Reading a minibinder's interface with a TetR-type protein

The starting design is a helical minibinder of 73 residues that lays its first helix across a bacterial HTH tetR-type domain-containing protein, with support from its third helix. Every structure and outcome here is computed, and none has been measured.

The target sequence is: MSPKIVDKEAKKREIIQAAIQMFAQNGIAKTKMIDIAQTAKIGKGTIYEYFHSKDDIFGQAFQHFYKDMQTILEKAITATDDPVEKLRLLFNISFSEFLESSGDLAKIIMDFWAEGMRNKDEKILGIINLKQIYAEYRFLISNILKEGIQKGVFKEVDTMSLAAILIAAMDGVTLQWIMEKDLLNIRQISNVLLDVLLDGIKK

The starting binder is: GDNILIKIEKLLAKQEFEILRALVKGKKFSKEDKEKYMKEIDEFSKKNKKIKNGDDIEKLFKEVDELFKKIKS

Co-folded model of the target and the binder:
Amino acid sequence: MSPKIVDKEAKKREIIQAAIQMFAQNGIAKTKMIDIAQTAKIGKGTIYEYFHSKDDIFGQAFQHFYKDMQTILEKAITATDDPVEKLRLLFNISFSEFLESSGDLAKIIMDFWAEGMRNKDEKILGIINLKQIYAEYRFLISNILKEGIQKGVFKEVDTMSLAAILIAAMDGVTLQWIMEKDLLNIRQISNVLLDVLLDGIKK
Amino acid sequence: GDNILIKIEKLLAKQEFEILRALVKGKKFSKEDKEKYMKEIDEFSKKNKKIKNGDDIEKLFKEVDELFKKIKS
Repeated sequence: MSPKIVDKEAKKREIIQAAIQMFAQNGIAKTKMIDIAQTAKIGKGTIYEYFHSKDDIFGQAFQHFYKDMQTILEKAITATDDPVEKLRLLFNISFSEFLESSGDLAKIIMDFWAEGMRNKDEKILGIINLKQIYAEYRFLISNILKEGIQKGVFKEVDTMSLAAILIAAMDGVTLQWIMEKDLLNIRQISNVLLDVLLDGIKK
Repeated sequence: GDNILIKIEKLLAKQEFEILRALVKGKKFSKEDKEKYMKEIDEFSKKNKKIKNGDDIEKLFKEVDELFKKIKS
């Protein structure tokens, strides 16, 4: 039997996958490192060679996901010079099949954040810096709106306020969708919101 | 479901395909060049549907990123 060569990055992915599965099934609070190790079919000592805690596992997974999302958003805003198309691409990212298929991840993020808020756990709130994430997303949306205003495509509006409203709508639809997936058509909701927005702000 | 991480990565790839299509549409390419690029993007989508492991999806992301940079320049 050939000796196994351990690829540390592949092992990290296996552990992260097991952790996300456990978080989705039991919630973050009830999941322990030993549960994750058992699901990943590794020893408890082995898991600590890669991660310090379940919070560390989720934090590294989230940081990687967030960087991927930032890359996608940057590609979307640089793929076109048309601010209307920038909004359309942004809505596709925010409301599309991605949301439906990543709903387990959204639930885990909400669970993690709610646990931090409920217990006033500053370490957990620091791992997912929701204030900074919202600020960056508001800035991104506001800049698209400002571009449209400067090009004469959009009416004068308070761009930061509108950005905050759009983020609130996305969050609110996500929450309703999580609770009643069969009732809501995410694609249809996205189209309706985008159409109403554009009717309201296009010159 | 099964490999949640792979599932998420495949969904991110789908978003990149849509962005890539938008980039192609916005460029002043010939009809033939647009059709060629759209076919390349369709092949990415076909590959994505069949992917079951992290190495293959990372390879696809690199190919997509390379095409995006090529068309954008």

Along helix 1, the binder's Ile4, Ile8, Leu11, Leu12 and Ile19 meet nonpolar target residues such as Ile20, Phe65, Phe98 and Ile72. Salt bridges reach the target's Arg13, Lys75 and Glu97. Each mutant is compared with the parent sequence, meaning the best design so far.

What happens with Ile8 to Glu, Glu9 to Met, Leu23 to Met and Gly54 to Met together? The set is predicted to be neutral. Glu8 gives up the target's Phe65 and sits near the like-charged Glu97, but hydrogen-bonds to Ser101. Met9 loses the salt bridge to the target's Arg13, which the binder's Asp55 now pairs with and Met54 packs against. Met23 keeps the old contact with target Ala79. Gains and losses may cancel, and the parent stays.

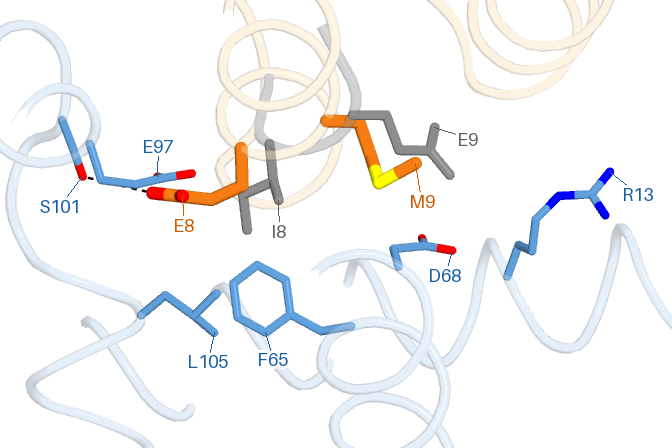
Ile8 to Glu and Glu9 to Met near the target's Arg13, Phe65 and Glu97, with old side chains gray, new ones orange and target residues blue. The close-ups each come from a single predicted structure, whose polar contacts are dashed; only those that persist from model to model count as bonds in the text.

How about Leu5 to Phe, Lys7 to Arg, Gln15 to Pro and Lys72 to Leu? This is a large predicted loss, with no reliable placement on the target. In the parent, Leu5 rests on target Arg13, and Gln15 touches target Ile93 and hydrogen-bonds to Ser96, while both lysines make only glancing contact. Proline could disrupt helix 1, though its effect is not isolated.

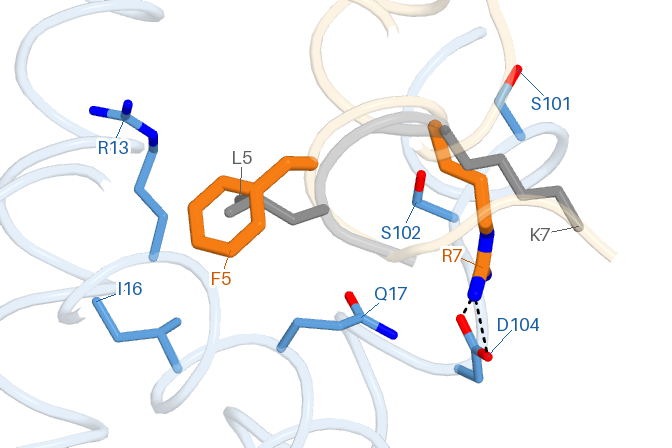
Leu5 to Phe and Lys7 to Arg, with the target's Arg13, Gln17 and Ser101.

What does Glu9 to Gln do alone? The mutant is predicted to bind worse, and its position becomes uncertain. Glutamine keeps the shape but lacks the charge that pairs with target Arg13. That pairing may matter in this parent unless something compensates, as Asp55 perhaps did alongside Met9.

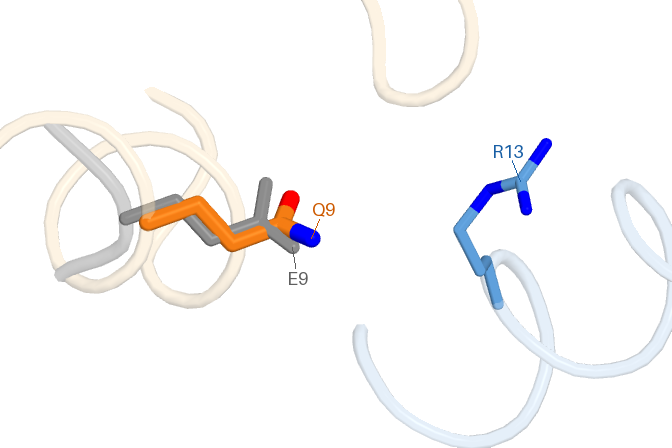
Glu9 to Gln beside the target's Arg13.

And Phe68 to Leu, in helix 3? It is computed to be strongly unfavorable, leaving no trustworthy pose. The ring lies against the target's Lys75, whose long carbon chain offers a packing surface. Leucine is also hydrophobic, so the ring's reach or flat face may be what counts.

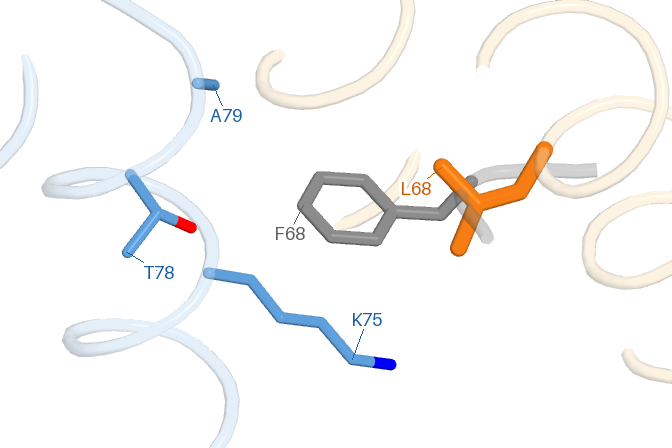
Phe68 to Leu with the target's Lys75, Thr78 and Ala79.

What follows from Asn3 to Glu, Glu16 to Lys, Ile19 to Val and Asp65 to Ser? Predicted binding is far worse, and the binder finds no definite seat. The mutations remove both acids that pair with target Lys75 and put a positive charge in place of one. They also shorten Ile19, which covers target Ile72, Lys75 and Ala76, and replace Asn3, which touches target Gln17. The charge changes are plausible culprits, but blame cannot be assigned.

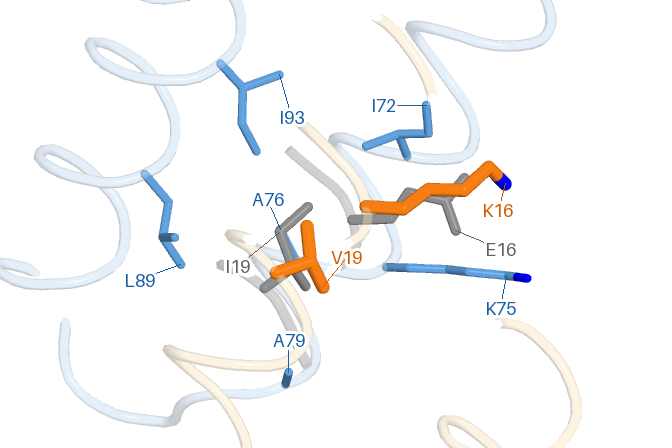
Ile19 to Val and Glu16 to Lys near the target's Ile72, Lys75 and Ala76.

What about Ile4 to Val, Gln15 to Val, Ile19 to Gln and Phe68 to Trp? The combination is predicted to be severely deleterious, with no dependable pose. The original side chains pack on the target's Ile20, Ile93, Ile72 and Lys75, respectively. Polar glutamine may suit the nonpolar surroundings of position 19 poorly, but any of these mutations could contribute.

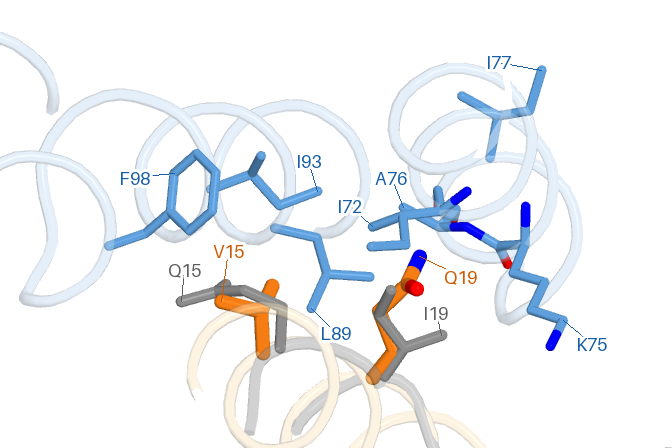
Ile19 to Gln and Gln15 to Val, with the mutant laid onto the earlier design's pose, near the target's Ile72, Ala76 and Ile93.

How does Leu12 to Lys fare? It brings a predicted gain and becomes the parent. Leucine packed on the target's Ile72 and Phe98, whereas lysine lies along Asp68 and forms a salt bridge with it. A long chain with a charged tip seems to suit this border between nonpolar and acidic surface. The gain comes even though the binder's Glu9 and Asp65 lose their salt bridges, so those are not always needed.

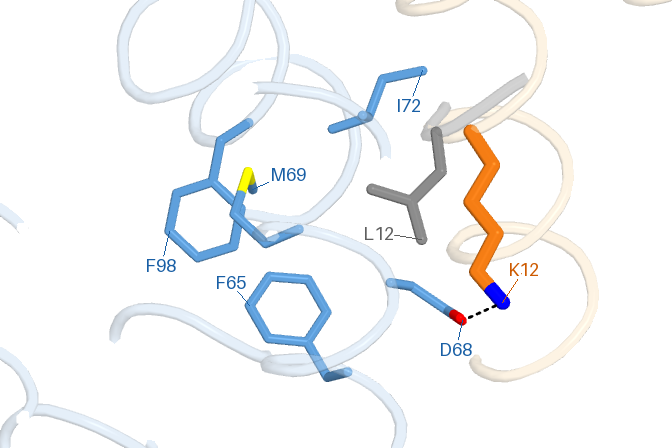
Leu12 to Lys with the target's Asp68, Ile72 and Phe98.

What comes of Glu18 to Leu? It is computed to be favorable and is carried forward. The glutamate sat close to the target's Glu97, negative beside negative, while leucine packs on target Asn92 and Ile93. Relief of repulsion and added packing probably both help.

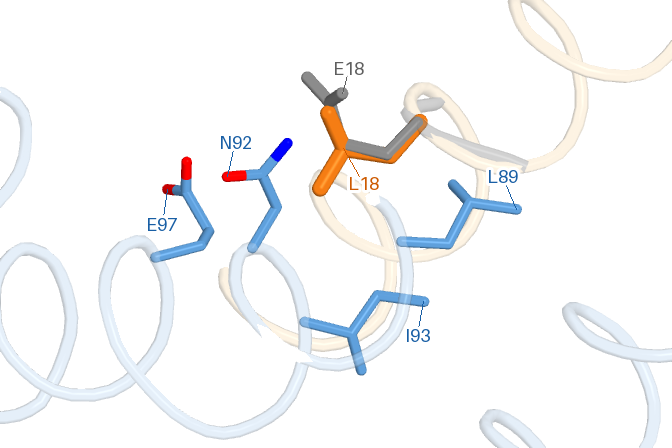
Glu18 to Leu with the target's Asn92, Ile93 and Glu97.

Does Gly26 to Asn make a difference? Predicted binding is essentially unchanged, so the parent keeps glycine. Glycine had no stable contact, while asparagine touches the target's Thr80 and hydrogen-bonds to Glu85. Such a bond at the rim may do little more than replace one with water.

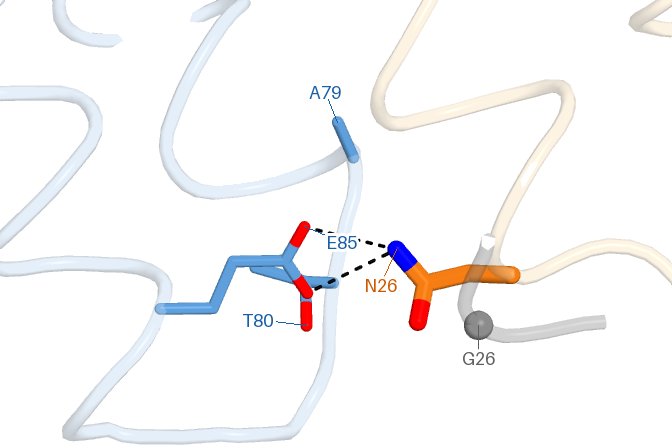
Gly26 to Asn near the target's Thr80 and Glu85.

What results from Asn3 to Ser, Gln15 to Ala, Leu23 to Met and Lys72 to Glu? The predicted loss is large, and the binder adopts a different pose. Gln15 had packed on target Ile72 and Ile93 and hydrogen-bonded to the latter's backbone; Ala15 holds no lasting contact, nor does Glu72. Met23 leaves target Ala79 and merely brushes Gln17, while Ser3 grazes target Glu85. These contacts describe the move without revealing its cause.

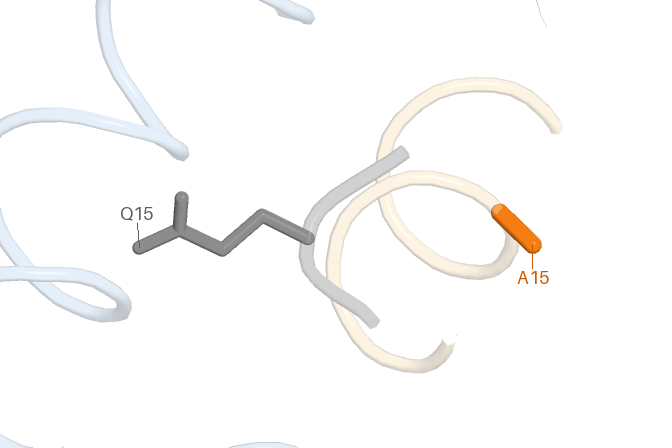
Gln15 to Ala, with the old binder laid onto the new pose and no target residue close enough to draw.

What if Phe68 goes to Tyr? The swap is predicted to be neutral and is not kept. Tyrosine packs on target Lys75 as phenylalanine does. Set beside the leucine result, this suggests that a ring of about this size matters and the hydroxyl adds little.

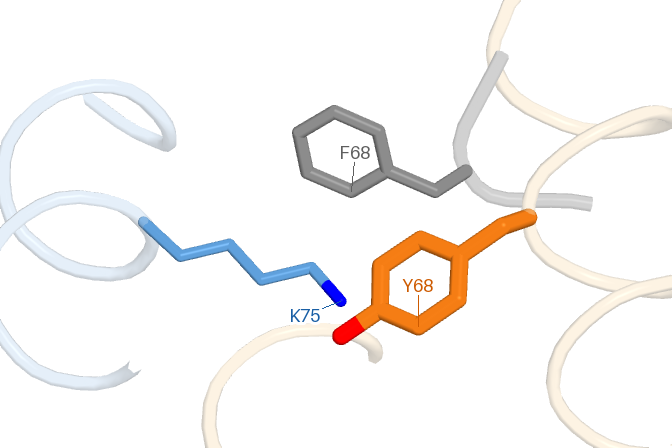
Phe68 to Tyr against the target's Lys75.

How do Ile4 to Leu, Gln15 to Leu, Ile19 to Val and Asn48 to Leu work together? This mutant is predicted to bind far worse, in an altered pose. Position 4 loses the target's Ile20 and Asp104, positions 15 and 19 lose its Ile72 and Ile93, and position 48 in helix 2 remains out of contact. Keeping side chains hydrophobic is apparently not enough, though no single mutation can be faulted.

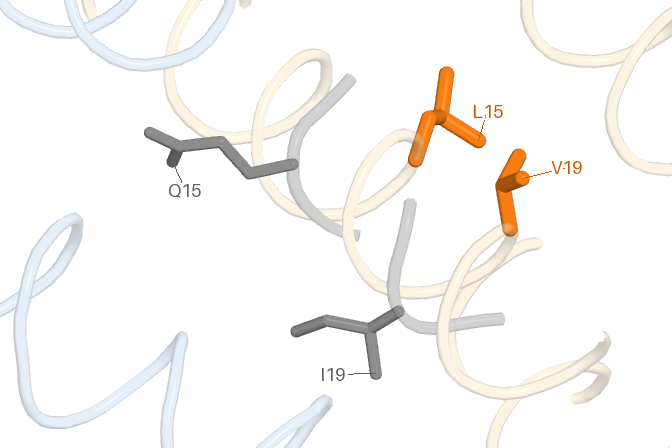
Ile19 to Val and Gln15 to Leu, with the old binder laid onto the new pose and no target residue near enough to show.

And Leu11 to Phe, Gln15 to Ala, Ala22 to Met and Gly26 to Asn? Together they are predicted to be beneficial, giving a new parent. Phe11 keeps leucine's contacts with target Glu97, Phe98 and Ser101 and also reaches Phe65, Met69 and Ile93. Met22 extends from target Leu89 to Ala79, Thr80 and Glu85. Ala15 still touches target Ile93 but loses the hydrogen bond, and Asn26 bonds to target Glu85. Fuller packing is a likely explanation, although credit belongs to the set. Alanine at 15, present in an earlier losing mutant, is evidently tolerated here.

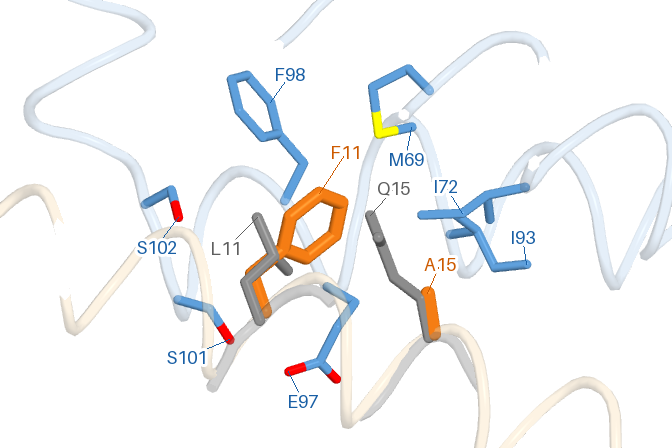
Leu11 to Phe and Gln15 to Ala with the target's Met69, Ile93 and Phe98.

What does Leu23 to Met do by itself? The computed effect is negligible, and leucine stays. Both side chains rest on target Ala79, which seems to accept either nonpolar partner.

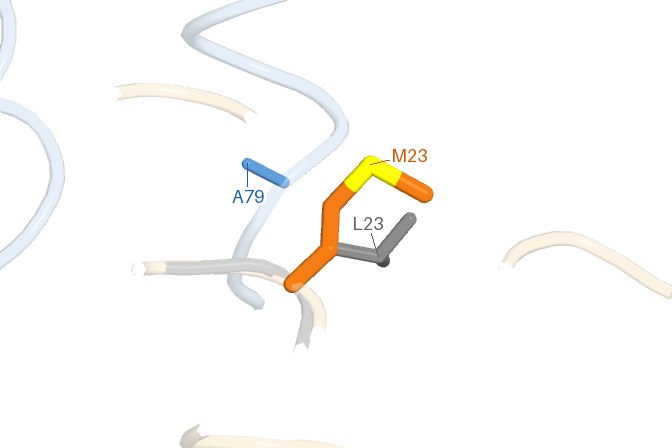
Leu23 to Met beside the target's Ala79.

What is the effect of Ile4 to Leu, Ile8 to Val, Glu16 to Ile and Ile19 to Glu? The group is computed to be unfavorable and is dropped. Leu4 picks up target Leu105 as the shorter Val8 loses it. Ile16 trades the salt bridge with target Lys75 for packing on Ile72, and Glu19 loses target Ile72 and Ile93. The binder's Phe68 also leaves target Lys75. A weaker hold around that lysine may explain the decline.

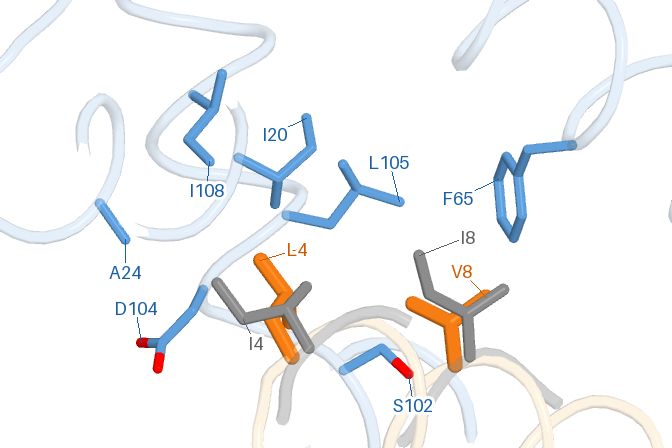
Ile4 to Leu and Ile8 to Val with the target's Ile20, Phe65 and Leu105.

The best design carries Leu11 to Phe, Leu12 to Lys, Gln15 to Ala, Glu18 to Leu, Ala22 to Met and Gly26 to Asn. It is predicted to bind far better than the start, with a confidently modelled interface.

Its sequence is: GDNILIKIEKFKAKAEFLILRMLVKNKKFSKEDKEKYMKEIDEFSKKNKKIKNGDDIEKLFKEVDELFKKIKS

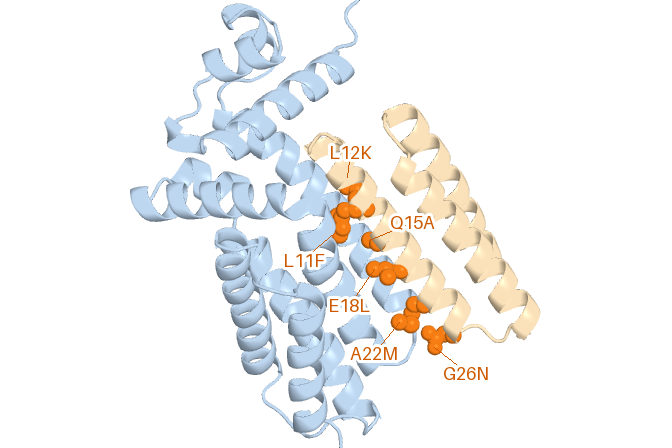
The final complex, with the target pale blue, the binder pale orange and the side chains that differ from the start as orange spheres.

The predictions favor a nonpolar stripe along the binder's helix 1: Ile4, Ile8, Phe11, Ala15, Leu18, Ile19 and Met22, covering the target's Ile20, Phe65, Phe98, Ile93, Ile72 and Leu89. Beside it they favor complementary charges, with Lys12 at target Asp68 and Glu16 at target Lys75, and a Phe or Tyr ring at binder position 68 against that same lysine. The evidence is most direct for binder positions 12, 18 and 68, which were tested singly, while 23 and 26 appear tolerant.

They argue against an acid at binder position 18, near target Glu97, and against leucine at 68. Proline in helix 1 and replacement of Glu16 or Ile19 also look risky, although these appear only in combinations that fared worse.